The target is a GIY-YIG catalytic domain-containing protein from Micrococcales.

Target sequence: MSLLDDSSFRPAGEIDAIVPNEFGVYAIRLRRGAGFPEPFQSLLAARVTRLLYIGQAEKQTLPKRLLGNELRARGNGTFLRSIGAVLGYRPVFGAMAGRARVQNYRFAPADRAAIVAWMNVNLEVSWSVLSQPTVHETEVALIREHTPLLNLQDNPRALPELEALRLECRAIAAGVSGS

Starting minibinder: MLEGADPIELVVFPIPPAEPGGPYAVLVSLRGRRGSRDREYELSSAREVLRLLRRLVREARRRRIRAVYFIRTPRGLERVSEEELFERVRRLMR

In silico complex, binder last:
Amino acid sequence: MSLLDDSSFRPAGEIDAIVPNEFGVYAIRLRRGAGFPEPFQSLLAARVTRLLYIGQAEKQTLPKRLLGNELRARGNGTFLRSIGAVLGYRPVFGAMAGRARVQNYRFAPADRAAIVAWMNVNLEVSWSVLSQPTVHETEVALIREHTPLLNLQDNPRALPELEALRLECRAIAAGVSGS
Amino acid sequence: MLEGADPIELVVFPIPPAEPGGPYAVLVSLRGRRGSRDREYELSSAREVLRLLRRLVREARRRRIRAVYFIRTPRGLERVSEEELFERVRRLMR
């Protein structure tokens, strides 16, 4: 409803006590004055908004998905892996070698802590509670309409730069390339 | 399947060896509406990299898939033209 209104966004470090145990969608944007390493600084500057990501909590609730997986790095979050790669973090070479789900790599513990600290300072977050059956279609519609910088799936303006970083991270984790 | 994926974009990202004498890698993603399919090629020489790149370019042209090329530099990830990608790889062939 008011997911993307400026008044709905709160600092990422200040929401743990108020995120409801409900299903819904969430939006993540960059705080004014914050920035990225290139090429993402220039790619962001070409946009009319600071919107980075729209996600959903459909099978798990907002505290598990938005907080646990993404903002607090306690799980395997797609946004967390993307923002970490954008900031220059890479997984440990070969950390997932021989494992079935290489795409589920995690950054080293110290790197995860640094990424969480960065997100608390530089990101703002909004959410909307939705009935569970409407969550998926709402997320897809929002991604198609607003084309967030770091969404890949369902995004007509998805960045091949982000796909390339994601490929690089998976290859490093698998022990295929890198140093 | 690549043909069943309704492809939108091919991402090609050659990675130089981590150590002198080590293998080259070429990372490839074929993005479609329903997701992407990733491949990693490990190659022993710049010549083999060029052969793979020529094959990928030819396939993308035949299927009318938009191709996007990247390299890693000291400044970070750079998007480059097809021409610049081939020039960079050719310089590795001495």

Every structure and outcome here is computed, and none comes from a binding measurement.

The first candidate swaps V28→I in the binder's second strand, and predicted affinity holds about steady. Valine only grazes the target's L167, and isoleucine gets no further with its extra carbon. The starting design remains the parent, the best design so far and the one each new swap is made on.

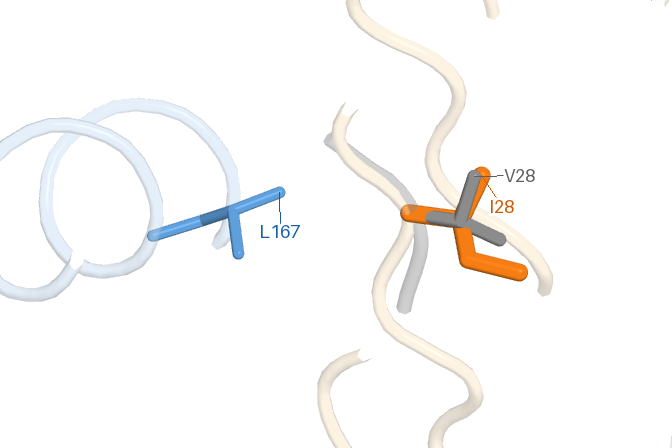
V28→I near the target's L167, with the old side chain in gray, the new one in orange and target residues in blue. These views use one predicted model apiece and draw its polar contacts as dashes; the discussion ignores those that don't recur across predictions.

With D38→E, in the third strand, predicted affinity increases. The aspartate rests against the target's L167 and forms a salt bridge with R170, while sitting near the like charge of E163. Glutamate keeps all of this and also packs against R170, so its longer reach probably gives a closer fit along the arginine. This candidate becomes the parent.

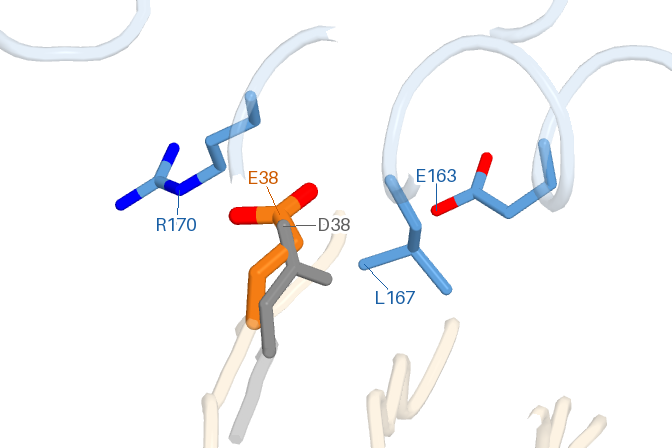
D38→E with the target's E163, L167 and R170.

Two positions along that strand, E40→Q has a positive predicted effect. Glutamine gives up the glutamate's salt bridge to the target's R170 but still lies against A171 and V176. The binder's E38 already pairs with that arginine, and a neutral side chain may sit more comfortably beside both E38 and the nonpolar patch. Q40 joins E38 in the parent.

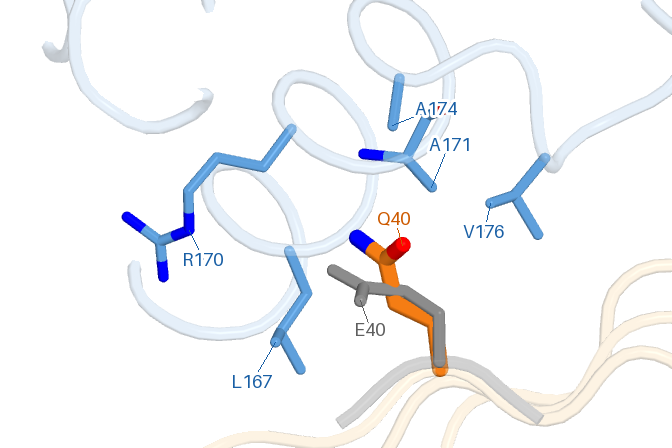
E40→Q with the target's L167, R170, A171, A174 and V176.

E38→Q makes no real difference to predicted affinity. The salt bridge and packing with the target's R170 give way to hydrogen bonds with R170 and E163. Position 38 still meets the target's L167, though the binder's V11 no longer does. Since glutamine and glutamate do equally well, the earlier gain over aspartate may owe more to length than to charge. The parent keeps E38.

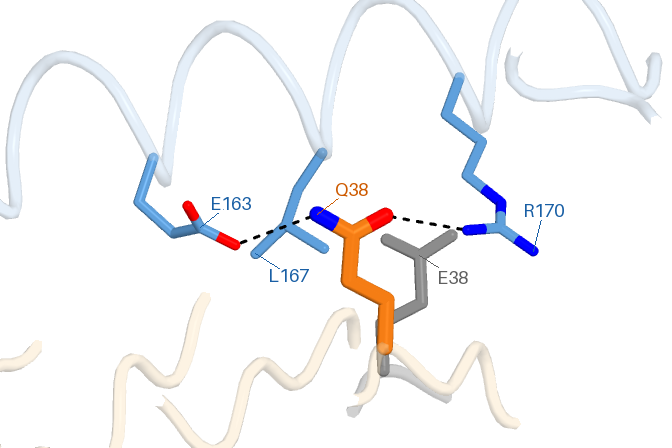
E38→Q with the target's E163, L167 and R170.

V28→I returns on the updated parent, and its predicted effect is neutral. Either side chain just brushes the target's L167. Elsewhere, the binder's V11 slips off L167 and Q40 off the target's V176, at no evident cost. Valine stays.

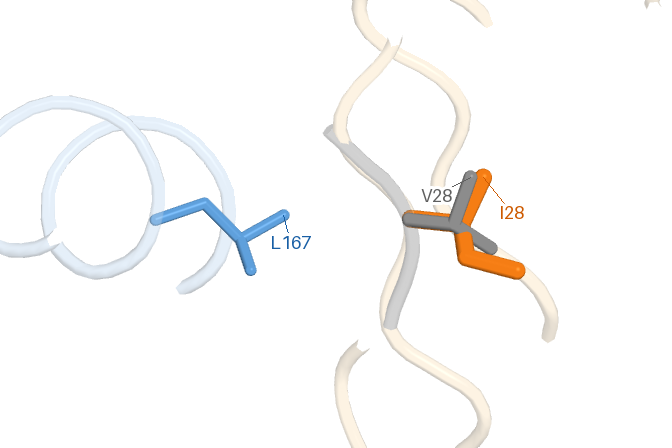
V28→I beside the target's L167.

In the fifth strand, L77→V leaves predicted affinity about where it was. Leucine spans the target's E161, A164 and L165, whereas the shorter valine reaches only L165. The binder's V11 and Q40 again lose touch with the target's L167 and V176, respectively. A smaller hydrophobic residue seems adequate here, but offers no reason to replace the parent.

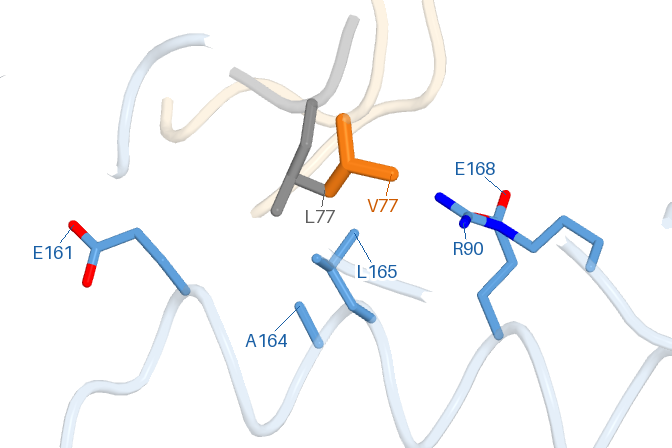
L77→V with the target's R90, E161, A164, L165 and E168.

The next candidate carries L77→W, and predicted affinity decreases sharply. No reliable bound arrangement emerges, so there are no new contacts to compare with leucine's. A likely explanation is that the space against the target's E161, A164 and L165 accepts leucine or valine but cannot hold a broad, rigid indole ring. The swap is dropped.

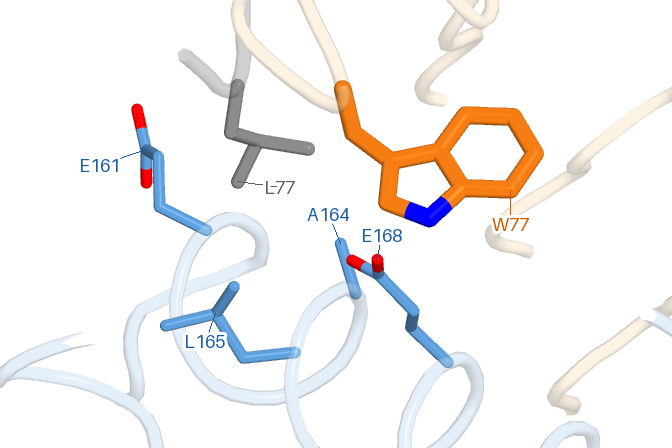
L77→W with the target's E161, A164, L165 and E168.

For F70→M, in the fourth strand, the predicted effect is negative. Phenylalanine covers the target's P160, E161 and A164, and methionine lets go of P160. The binder's R79 picks up that proline, but E9 loses it, and V11 leaves the target's A164 and L167. Aromatic rings often stack well on proline, and a flexible methionine may be a poor substitute for that flat surface. F70 is retained.

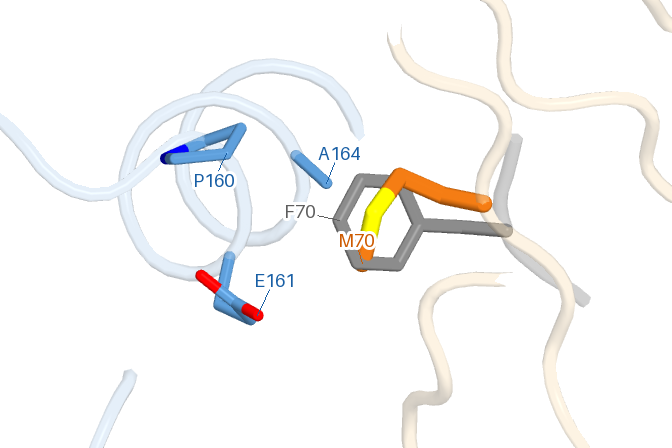
F70→M with the target's P160, E161 and A164.

Predicted affinity is essentially unchanged by V11→L in the first strand. Leucine touches the same target residues as valine: P160, E163, A164 and L167. Around it, the binder's E9 and V68 come off P160, E9 ends up near the like-charged E163, and E38 stops packing on the target's R170. The larger side chain appears to be accommodated without adding anything, and the parent stands.

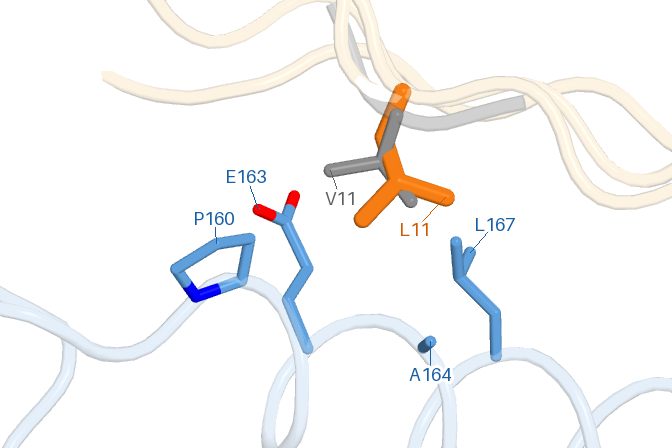
V11→L with the target's P160, E163, A164 and L167.

S29→N, in the second strand, is neutral in the prediction. Serine donates a hydrogen bond to the target's E163 and nestles against both E163 and L167. Asparagine keeps the packing without the bond, which suggests that this particular bond is dispensable. Serine remains in place.

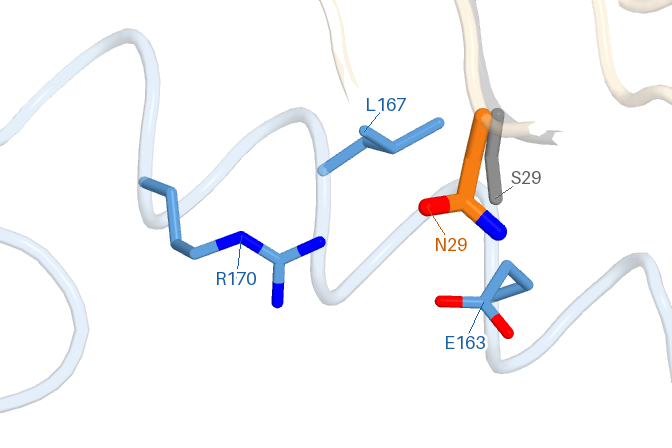
S29→N with the target's E163, L167 and R170.

Swapping I15→Y at the first strand's far end brings no clear change in predicted affinity. Isoleucine scarcely reaches the target's S177, while tyrosine hydrogen-bonds to E168 and lies against E168, G178 and S179. The binder's E42 also gains a hydrogen bond to the target's S177 backbone. The contacts alone do not explain why this richer interface brings no benefit, and the swap is not kept.

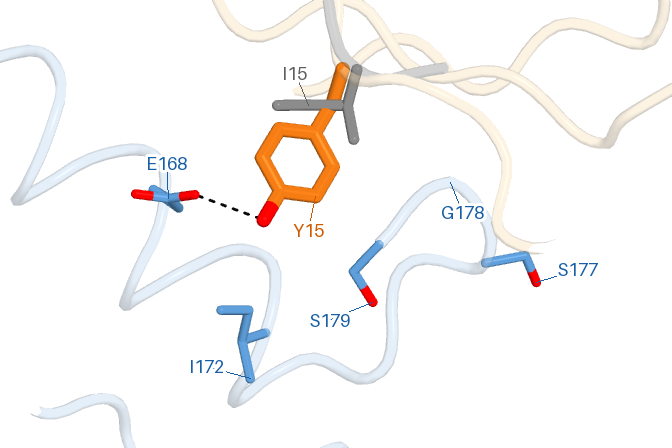
I15→Y with the target's E168, I172, S177, G178 and S179.

Predicted affinity decreases with S29→W. Tryptophan still meets the target's E163 and L167 but lacks serine's hydrogen bond. Asparagine lost that bond without penalty, so bulk is the more plausible problem. In keeping with that, the binder's V11 pulls away from E163 and L167, and E9 from the target's P160. The parent is unchanged.

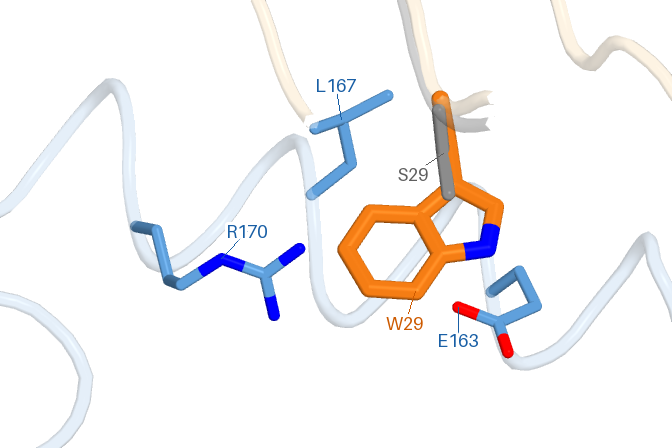
S29→W with the target's E163, L167 and R170.

E42→L, in the third strand, has little predicted effect either way. Glutamate only skims the target's V176 in this parent, and leucine packs properly against it, while the binder's V11 loses the target's L167. A hydrophobic contact with the target's terminal loop does not seem to be enough for a gain, so E42 stays.

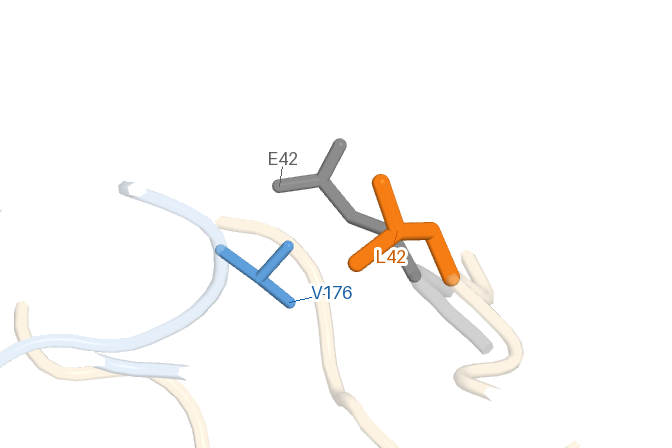
E42→L beside the target's V176.

Back in the first strand, P14→Y increases predicted affinity. Neither proline nor tyrosine makes lasting contact with the target, so the effect is presumably indirect. The binder's I15 now packs on the target's S179, and P23 and A25 on G178, although V11 loses the target's L167. Proline lacks a backbone NH and fits poorly in many strands, so replacing it may let the sheet settle against the target's tail. This candidate is the new parent, carrying Y14, E38 and Q40.

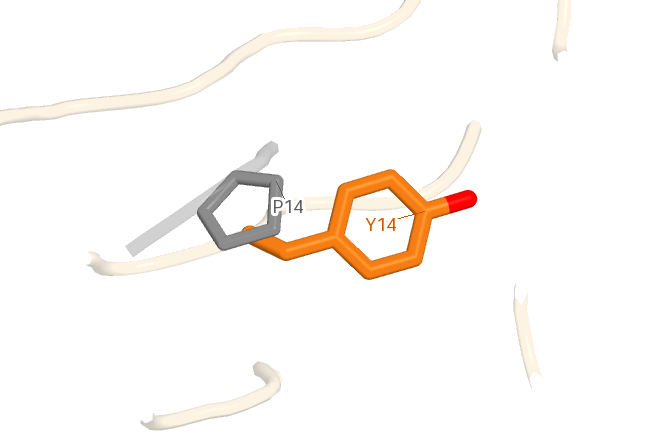
P14→Y, with no target residue near enough to be drawn.

With Y41→F, predicted affinity stays level. This third-strand position has no consistent contact with the target as either residue, so removing the hydroxyl takes nothing from the interface. The parent keeps its tyrosine.

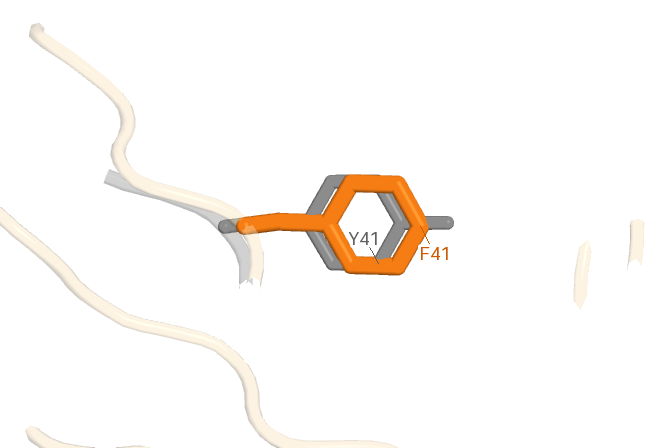
Y41→F, with no target residue close enough to show.

The predicted effect of E42→Q is also negligible. In the current parent, glutamate packs against the target's V176 and S177 and hydrogen-bonds to the S177 backbone. Glutamine preserves only the hydrogen bond, and the binder's I15 and P23 lose their contacts with the target's tail. That bond evidently needs no charge, and the lost packing seems to matter little. The swap is not carried forward.

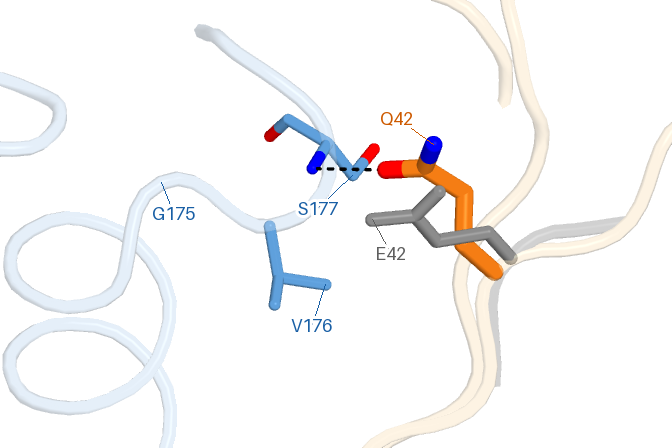
E42→Q with the target's G175, V176 and S177.

L27→S, in the second strand, has a strongly negative predicted effect. Leucine lies across the target's L167, E168 and A171, but serine reaches only L167. The binder's R72 gains some packing on E168, while I15, P23 and A25 lose their contacts with the target's G178 and S179. A small polar residue probably leaves a gap where leucine buried a central hydrophobic patch. L27 stays.

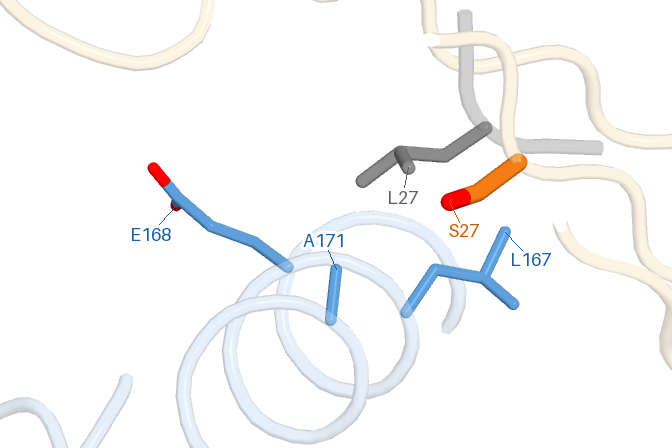
L27→S with the target's L167, E168 and A171.

The best design overall is the parent with P14→Y/D38→E/E40→Q. Its predicted affinity is far above that of the starting design, and its interface is modelled with confidence.

Final sequence: MLEGADPIELVVFYIPPAEPGGPYAVLVSLRGRRGSRERQYELSSAREVLRLLRRLVREARRRRIRAVYFIRTPRGLERVSEEELFERVRRLMR

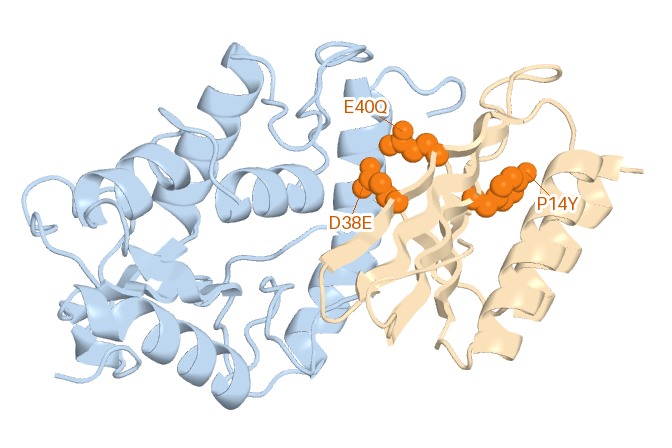
The whole final complex, with the target in pale blue, the binder in pale orange and the side chains that differ from the start as orange spheres.

For this target, the predictions favor a sheet that lays well-fitted hydrophobic side chains along the helix running from P160 to A174. On the binder, that means leucine at 27 over the target's L167, E168 and A171, and phenylalanine at 70 over P160, E161 and A164. Binder positions 11 and 77 each accept valine or leucine, while 29 suits a small polar residue. The binder's F13 and V68 add packing, and its R72 and R79 form salt bridges with the target's E168 and E161, respectively, though none of these was varied.

Near the target's R170, the predictions prefer a long polar side chain at binder position 38, either glutamate or glutamine, and neutral glutamine over glutamate at 40. They also favor tyrosine over proline at 14, away from direct contact. The binder's contacts with the target's tail are more forgiving, and adding to them through positions 15 or 42 brings no predicted gain. The changes to avoid in the binder are tryptophan at 29 or 77, methionine in place of the ring at 70, and shrinking L27 to serine.